The target was large ribosomal subunit protein bL12.

Target sequence: MADLTKLVDELSALTVLEAAELSKLLEEKWGVSAAAPVAVAAAPAAGAAAAPAEEQTEFTVVLAKAGDKKINVIKEIRGITGLGLKEAKDLVEGAPKTVKEGVNKDEAEKIKKLLEDNGASVEVK

Starting antibody Fv, numbered sequentially along each chain: VH: EVQLVQSGAEVKKPGSSVKVSCKASGGSFRTHRMSWVRQAPGQGLEWMGVILLLIDSINYAQKFQGRVTITADESTSTAYMELSSLRSEDTAVYYCARAKSLQEPLDSWGQGTLVTVSS VL: NFMLTQPHSVSESPGKTVTISCTRSSGDIRNDPVQWYQQRPGSAPTTVIYEGNKRPSGVPDRFSGSIDSSSNSASLTISGLKTEDEADYYCQSADESLSILVFGGGTKLTVL

This is the structural model for those sequences.
Amino acid sequence: MADLTKLVDELSALTVLEAAELSKLLEEKWGVSAAAPVAVAAAPAAGAAAAPAEEQTEFTVVLAKAGDKKINVIKEIRGITGLGLKEAKDLVEGAPKTVKEGVNKDEAEKIKKLLEDNGASVEVK
Amino acid sequence: EVQLVQSGAEVKKPGSSVKVSCKASGGSFRTHRMSWVRQAPGQGLEWMGVILLLIDSINYAQKFQGRVTITADESTSTAYMELSSLRSEDTAVYYCARAKSLQEPLDSWGQGTLVTVSS
Amino acid sequence: NFMLTQPHSVSESPGKTVTISCTRSSGDIRNDPVQWYQQRPGSAPTTVIYEGNKRPSGVPDRFSGSIDSSSNSASLTISGLKTEDEADYYCQSADESLSILVFGGGTKLTVL
């Protein structure tokens, strides 16, 4: 069974340039408006020597501990996630809990810093 | 496109319980809110509660607190609503409905499940 | 929490304009977006207005929504009324602090 939700999460992590390139590759592969998955083939052609360790492009931000400033952490969680007040309270009081999934490294680090500035303990996975 | 398919109609006796299922196909399940809304014959829509699996958040309308239990099973993309201590006034069509956020509309609705409570 | 109050029924002739009100009992109506649903007999509701004044794809532009802060109300306006518009209409908002939804009591629109 195809797991389309995993594919959606992966596509959501792409930069604008990467999304545009993927669109073109899918257009070629499907023979209409699809492109082949050429990025993998291009990478091997450029470099058996350039096969660096694959870097993670999608991250999960986890609130490990709320800390002493729960009200401030709840406020920031609402801004980050768009959760209602009780939902955000449930998240913070139920730590460890996932804050956000499928974000790029820069966004994950921004979220981590914002929450840690308010006394929380945050893991980025 | 997300489709919500609910379990079939039920006839129940007063004092018993009913559990209605709502299977979602397409789209993300754990990141979206699933609400339960009922409608008694000739009456308006009545919101019962909501679940958001991503954070294990469940909220109930005060009227149903203590009688309703909302759960979900991510592995089957199925939400459940159980209403206990049934009375004749619980006769209604029960809908599941889905939204991305609390502030966005319920943009996908199940077909409805008629629950009839009679002796 | 707050309540949303709608008239029980409204009626108007084909081609005319009808407005259905939705008054919030406490707190500013602008604090939480208002959605409008249309429900025909035997069917699940469908969204006709969201975020107070926006139309989903496929909803005719004769449906419009507005917010009046002075009366603390939202309104659904249907111009060029057609017989197919005969349905029940519900407004809905959220109580953000309790993280729950609030529905209005519903309005039966009759097209005479």
């Amino acid at each position: 069974m195809a797991d389309l939700t995993k594919l959606v999460d992966e596509l959501s992590a792409l930069t604008v340039l990467e999304a545009a390139e993927l669109s073109k590759l899918l257009e070629e592969k499907w023979g209409v408006s699809a492109a082949a998955p050429v990025a993998v083939a291009a990478a091997p052609a450029a470099g058996a020597a350039a096969a660096p360790a694959e870097e993670q492009t999608e991250f999960t931000v986890v609130l490990a501990k709320a800390g002493d400033k729960k009200i401030n952490v709840i406020k920031e969680i609402r801004g980050i996630t768009g959760l209602g007040l009780k939902e955000a309270k449930d998240l913070v009081e139920g730590a460890p809990k996932t804050v956000k999934e499928g974000v790029n490294k820069d966004e994950a680090e921004k979220i981590k810093k914002l929450l840690e500035d308010n006394g929380a303990s945050v893991e980025v996975k | 496109e997300v489709q919500l398919v609910q379990s079939g109609a039920e006839v129940k006796k007063p004092g018993s319980s009913v559990k209605v299922s709502c299977k979602a196909s397409g789209g993300s399940f754990r990141t979206h809110r699933m609400s339960w809304v009922r409608q008694a014959p000739g009456q308006g829509l009545e919101w019962m509660g909501v679940i958001l699996l991503l954070i294990d958040s469940i909220n109930y309308a005060q009227k149903f607190q203590g009688r309703v239990t909302i759960t979900a099973d991510e592995s089957t993309s199925t939400a459940y609503m159980e209403l206990s201590s049934l009375r004749s006034e619980d006769t209604a069509v029960y809908y599941c409905a889905r939204a991305k956020s609390l502030q966005e509309p319920l943009d996908s609705w199940g077909q409805g499940t008629l629950v009839t409570v009679s002796s | 929490n707050f309540m949303l109050t709608q008239p029980h029924s409204v009626s108007e002739s084909p081609g005319k304009t009808v407005t259905i009100s939705c008054t919030r009992s406490s707190g500013d109506i602008r604090n939480d977006p208002v959605q409008w649903y249309q429900q025909r007999p035997g069917s699940a509701p469908t969204t006709v207005i969201y975020e107070g004044n926006k139309r989903p794809s496929g909803v005719p532009d004769r449906f419009s929504g507005s917010i009046d802060s002075s009366s603390n109300s939202a309104s659904l306006t249907i111009s060029g009324l057609k017989t197919e518009d005969e349905a029940d209409y519900y407004c809905q908002s959220a109580d953000e602090s309790l993280s729950i939804l609030v529905f209005g009591g519903g309005t039966k629109l009759t097209v005479l």

All structures and binding effects were computed rather than measured, and they may be mistaken.

## Trial 1: CDR-H1 and CDR-L3

The heavy-chain G27S + light-chain L98I variant was predicted to bind worse than the starting design. Heavy-chain G27 had made no stable contact, and light-chain L98 had only grazed target K86. The variant could not be placed on the target with confidence, so its contacts offered no explanation. Neither swap was kept.

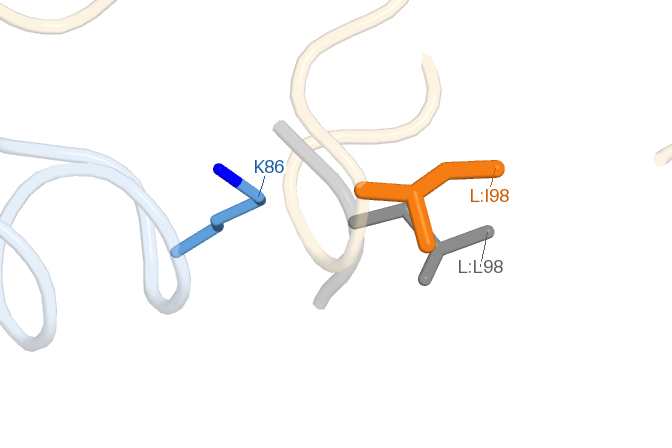
Light-chain L98I beside target K86, with the old side chain in gray, the new one in orange and the target in blue. Each close-up shows one of several predicted models, with close polar atoms joined by dashes; the text follows the consensus of the predictions, so the two can differ.

## Trial 2: CDR-H2 and CDR-L3

Given heavy-chain S57R + light-chain E96Q, the variant was expected to fall short of the starting design in binding. Heavy-chain S57 had rested against target E87 and hydrogen-bonded to target D90, while light-chain E96 had formed a salt bridge with target R78. No reliable complex emerged. Removing the acid or crowding the serine's site could have been responsible, and both swaps were dropped.

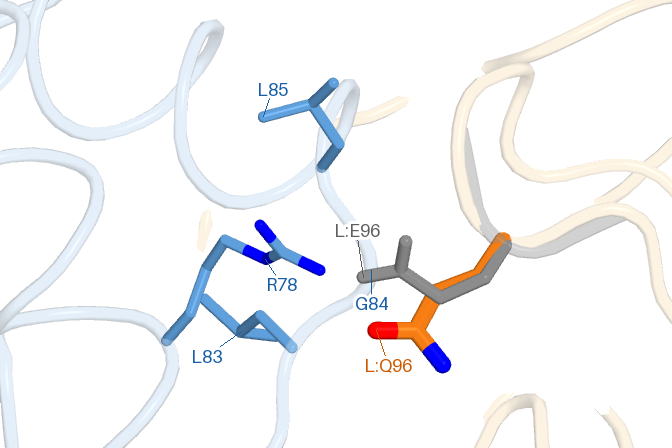
Light-chain E96Q laid onto the earlier pose, with target R78, L83, G84 and L85.

## Trial 3: Light-chain position 96

The light-chain E96D form was predicted to grip the target more tightly than the starting design. Aspartate kept the salt bridge with target R78 and the backbone-to-backbone hydrogen bond with target L85, but gave up a second bond to L85 and the packing against target G84. Fewer contacts did not explain the gain, although a shorter acid may lose less freedom on pairing with arginine. This became the best design so far.

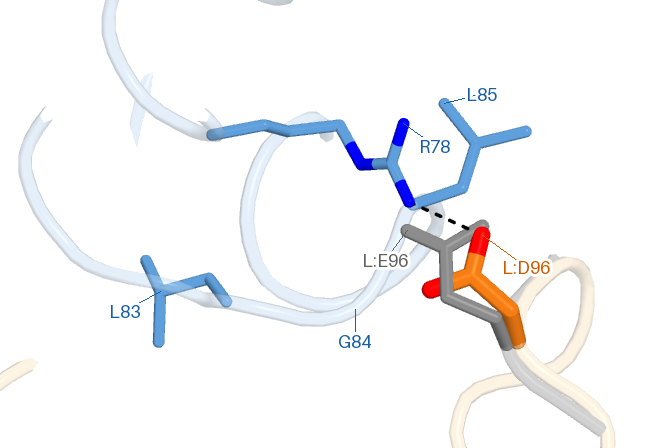
Light-chain E96D with target R78, L83, G84 and L85, the old binder laid onto the new pose.

## Trial 4: Heavy-chain positions 56 and 57

Modeling suggested that heavy-chain D56L + S57R greatly loosened binding relative to the best design so far. Heavy-chain D56 had formed a salt bridge with target K97, and its neighbor S57 a hydrogen bond with target D90. The variant had no dependable pose. Leucine cannot pair with lysine, and an added arginine might repel it, but neither swap was tested alone. Both were discarded.

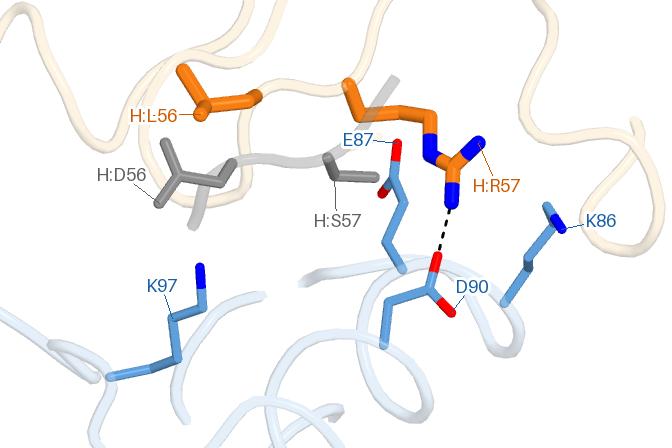
Heavy-chain D56L + S57R with target K86, E87, D90 and K97.

## Trial 5: CDR-H2 and CDR-H3

Heavy-chain I55Q + L102I amounted to a predicted upgrade to binding. Heavy-chain I55 had lain against target L83, E87 and L91; glutamine retained the L91 contact and added a hydrogen bond to the backbone of V99, in a target strand. Heavy-chain I102 packed against target G84, which leucine had only brushed.

The pose also shifted, bringing light-chain S99 against target G84 and breaking the backbone bond between light-chain S97 and target K86. Glutamine plausibly suited its site because it could both pack and bond to the strand, though its contribution was not isolated. Both swaps were carried forward.

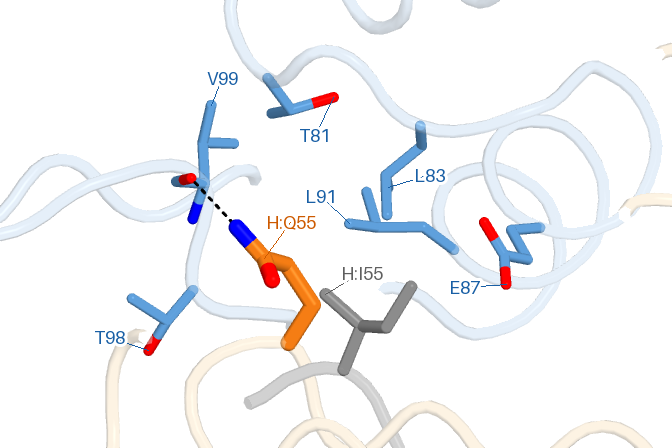
Heavy-chain I55Q among target T81, L83, E87, L91, T98 and V99.

## Trial 6: Light-chain positions 96 and 97

Light-chain D96Y + S97L seemed to diminish predicted affinity sharply. Tyrosine replaced the salt bridge to target R78 with a hydrogen bond, packed against target R78, L83 and G84, and bonded to the L83 backbone. Leucine packed against target L85 and made a backbone bond with target K86, both of which serine had scarcely reached. The added contacts apparently could not make up for the lost charge pair, and neither swap was retained.

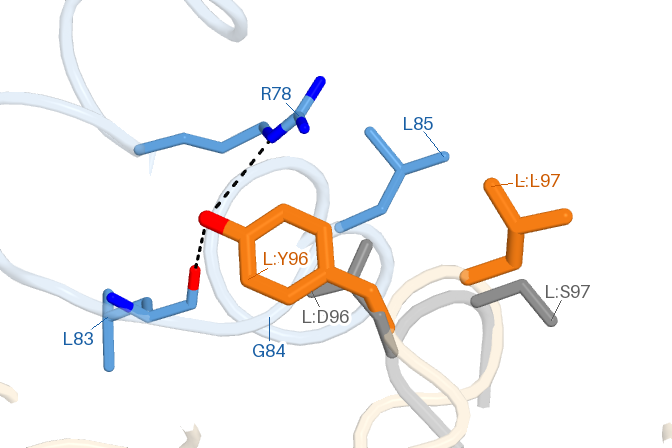
Light-chain D96Y + S97L with target R78, L83, G84 and L85.

## Trial 7: Heavy-chain positions 55 and 56

The heavy-chain Q55I + D56E variant was predicted to bind far worse than the best design so far. Isoleucine regained its packing against target L83 and E87 and made a backbone bond with target K97, but lost the bond to target V99. Glutamate preserved the salt bridge with K97. Among other rearrangements, heavy-chain I102 and light-chain S99 stopped packing against target G84. The result was consistent with a preference for glutamine at heavy-chain position 55, although the longer acid may also have mattered. The pair was set aside.

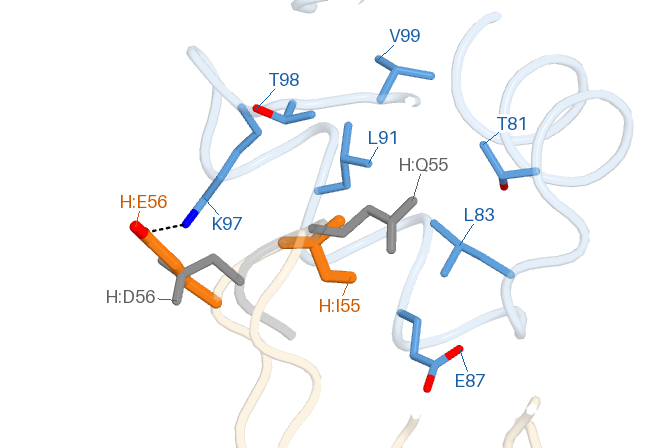
Heavy-chain Q55I + D56E with target residues including L83, E87, L91, K97 and V99.

## Trial 8: Two charged positions

With heavy-chain R30I + light-chain D96Q, binding was expected to fall far short of the best design so far. Heavy-chain R30 had formed a salt bridge with target E101, which isoleucine hardly reached. Light-chain Q96 held target R78 by a hydrogen bond in place of a salt bridge. The bonds from heavy-chain Q55 and N59 to target V99 and K86, respectively, also disappeared. Losing two charge pairs was the likely cause, and the swaps were dropped.

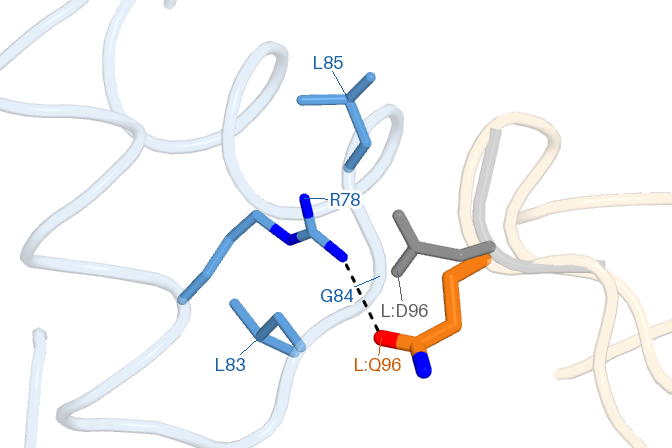
Light-chain D96Q with target R78, L83, G84 and L85, the old binder superposed on the new pose.

## Trial 9: Two larger side chains

The heavy-chain L52F + light-chain S99L form was modeled as gripping the target much less tightly. Heavy-chain L52 had merely skimmed target L83, whereas light-chain S99 had hydrogen-bonded to the backbone of target L85, K86 and E87, at the start of a helix. A small hydroxyl suits the exposed amides of such a turn, and leucine offers no substitute. With no trustworthy pose, however, crowding by phenylalanine remained possible too. Neither swap was kept.

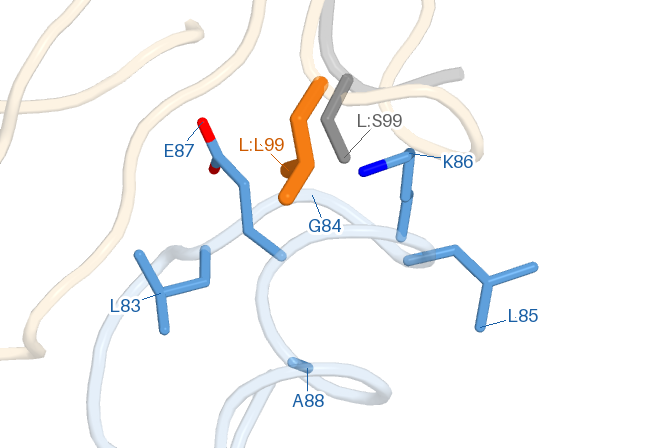
Light-chain S99L laid onto the earlier pose, beside target L83 through A88.

## Trial 10: Light-chain position 96

The modeled complex suggested that light-chain D96L greatly loosened binding relative to the best design so far. The backbone bond with target L85 survived, but the salt bridge with target R78 was lost, as was the bond from heavy-chain N59 to target K86. This single swap gave the clearest evidence that the position favored a negative charge, in agreement with the paired swaps that had put glutamine or tyrosine there. Aspartate stayed.

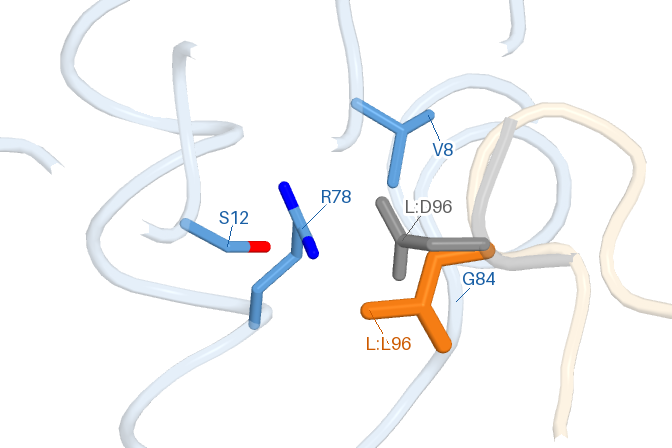
Light-chain D96L with target V8, S12, R78 and G84, the old binder laid onto the new pose.

## Trial 11: CDR-H1 and CDR-H2

Heavy-chain T31I + S57G could be regarded as roughly neutral for predicted binding. At heavy-chain position 31, threonine and isoleucine alike only grazed target E101. Heavy-chain S57 by then had just a glancing contact with target E87, and glycine made no lasting contact. Both positions appeared peripheral in this pose, and the best design so far was left unchanged.

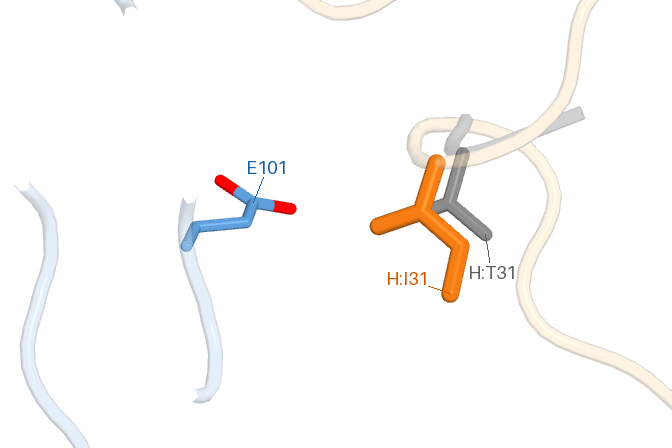
Heavy-chain T31I beside target E101.

## Trial 12: Heavy-chain positions 53 and 102

Heavy-chain L53R + I102L appeared to enhance computed affinity. Neither residue at heavy-chain position 53 engaged the target steadily, and the restored L102 only brushed target G82 and G84, where isoleucine had packed against G84. Light-chain S97 regained its backbone bond with target K86. The swapped residues' own contacts did not explain the gain, which may have come from the way the loops settled. Both swaps were carried forward.

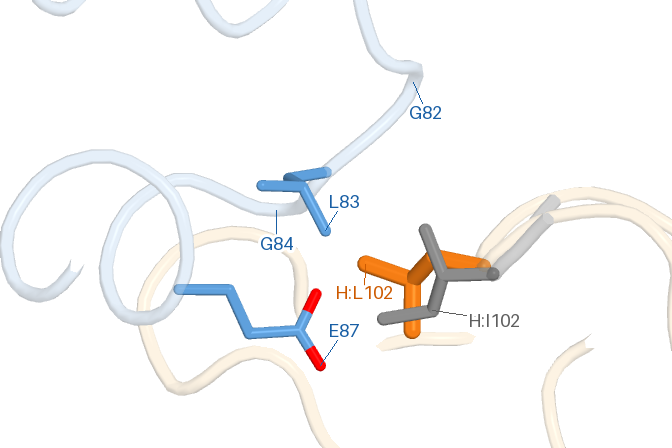
Heavy-chain I102L with target G82, L83, G84 and E87.

## Trial 13: Heavy-chain position 30

The heavy-chain R30I variant was predicted to bind worse than the best design so far. Arginine had packed against target E101 and formed a salt bridge with it; isoleucine did neither. Heavy-chain Q55 moved its bonding from target V99 to K97 and T98, heavy-chain L52 settled against target E87, and heavy-chain N59 released target K86. Made alone, the swap supported a role for the charge pair with E101, and arginine was retained.

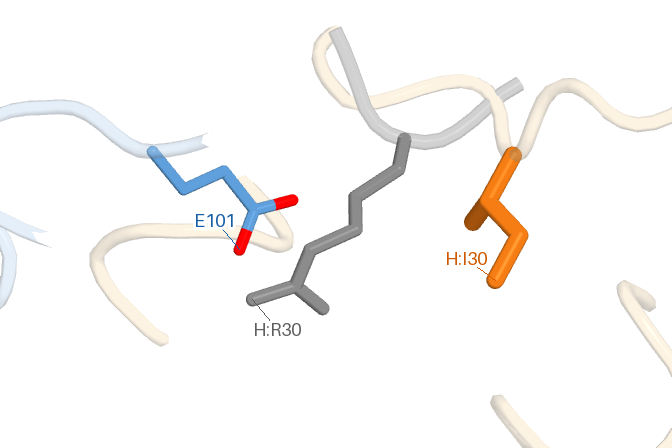
Heavy-chain R30I beside target E101.

## Trial 14: Heavy-chain positions 50 and 101

Given heavy-chain V50N + S101T, the variant was expected to trail the best design so far in binding. Asparagine lost valine's faint contact with target E87, while threonine packed against target G82, which serine had only skimmed. Heavy-chain S57 and N59 gained hydrogen bonds to E87, but target K86 lost its bonds with heavy-chain N59 and light-chain S97. That exchange may have been unfavorable, and neither swap was adopted.

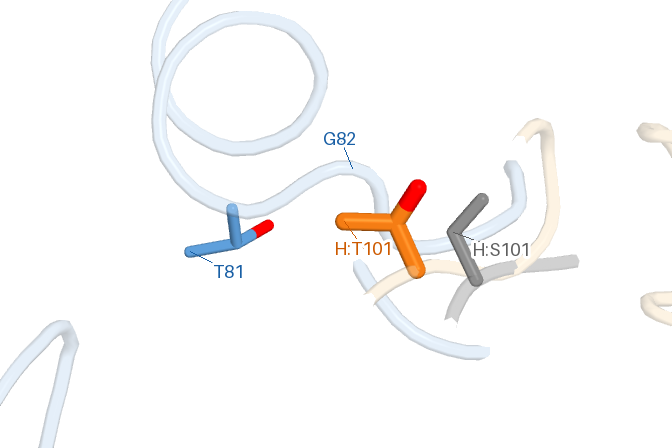
Heavy-chain S101T with target T81 and G82.

## Trial 15: Heavy-chain positions 32 and 56

The heavy-chain H32Y + D56S form was predicted to hold the target less tightly. Heavy-chain position 32 made no stable contact before or after. Heavy-chain S56 formed a backbone bond with target K97, which aspartate had by then only grazed. Despite some new packing elsewhere, target K86 again lost its bonds with heavy-chain N59 and light-chain S97, possibly accounting for the decline. Both swaps were discarded.

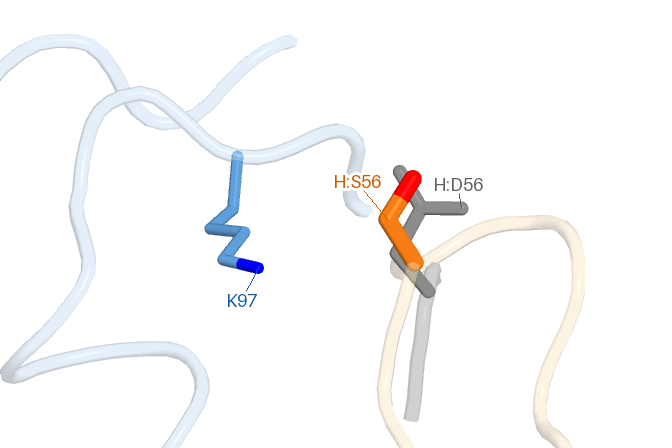
Heavy-chain D56S beside target K97.

## Trial 16: Two polar positions

Modeling suggested that heavy-chain Q55H + light-chain S99E greatly loosened binding relative to the best design so far. Heavy-chain Q55 had bonded to the backbone of target V99, and light-chain S99 to that of target L85, K86 and E87. The variant could not be positioned reliably. Glutamate may have been too large for the serine's site or repelled by target E87, and histidine may have missed the strand. Neither swap was kept.

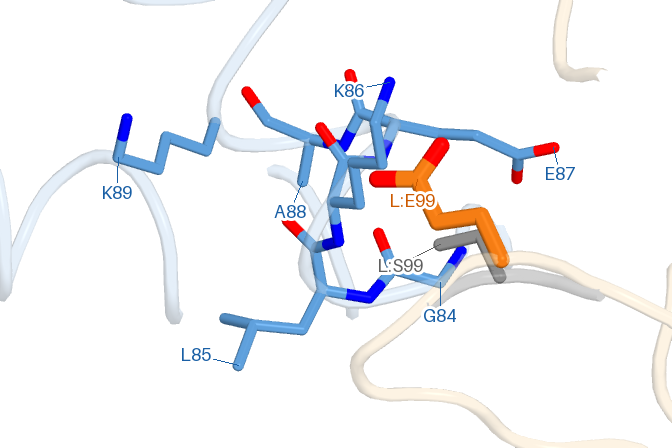
Light-chain S99E laid onto the earlier pose, beside target G84 through K89.

## The resulting design

The best design overall came from trial 12 and was predicted to bind far better than the starting design. It carried heavy-chain L53R + I55Q and light-chain E96D, with heavy-chain position 102 back to its original leucine.

Final sequence: VH: EVQLVQSGAEVKKPGSSVKVSCKASGGSFRTHRMSWVRQAPGQGLEWMGVILRLQDSINYAQKFQGRVTITADESTSTAYMELSSLRSEDTAVYYCARAKSLQEPLDSWGQGTLVTVSS VL: NFMLTQPHSVSESPGKTVTISCTRSSGDIRNDPVQWYQQRPGSAPTTVIYEGNKRPSGVPDRFSGSIDSSSNSASLTISGLKTEDEADYYCQSADDSLSILVFGGGTKLTVL

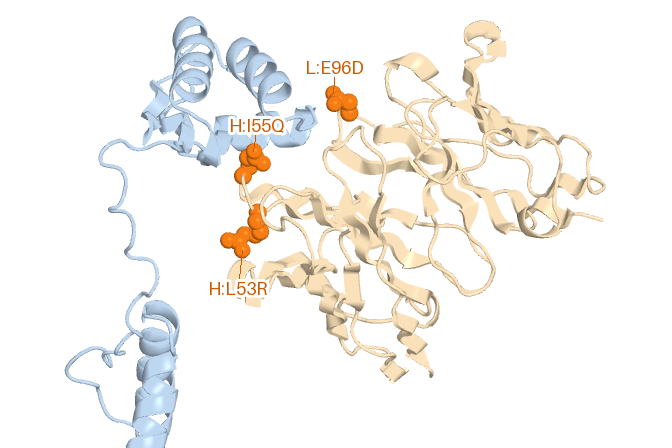
The whole final complex, with the target in pale blue, the binder in pale orange and the side chains that differ from the start as orange spheres.

The predictions favored a largely polar interface of charge pairs and backbone hydrogen bonds. The best-supported preferences, each tested by single swaps, were an acid at light-chain position 96, preferably aspartate, facing target R78, and arginine at heavy-chain position 30 facing target E101. Paired swaps pointed less firmly to glutamine at heavy-chain position 55, reaching target L91 and V99, and to a small hydroxyl at light-chain position 99, against the helix beginning at target L85. The final model also linked heavy-chain R33 to target E87, and heavy-chain N59 and the light-chain S97 backbone to target K86, although R33 and N59 were never varied.

The predictions disfavored neutral replacements for the partners of target R78 and E101, even when packing increased. Variants with a larger residue at light-chain position 99 or arginine at heavy-chain position 57 also fared poorly, always alongside a second swap, as did every variant seen to lose the bond between heavy-chain N59 and target K86.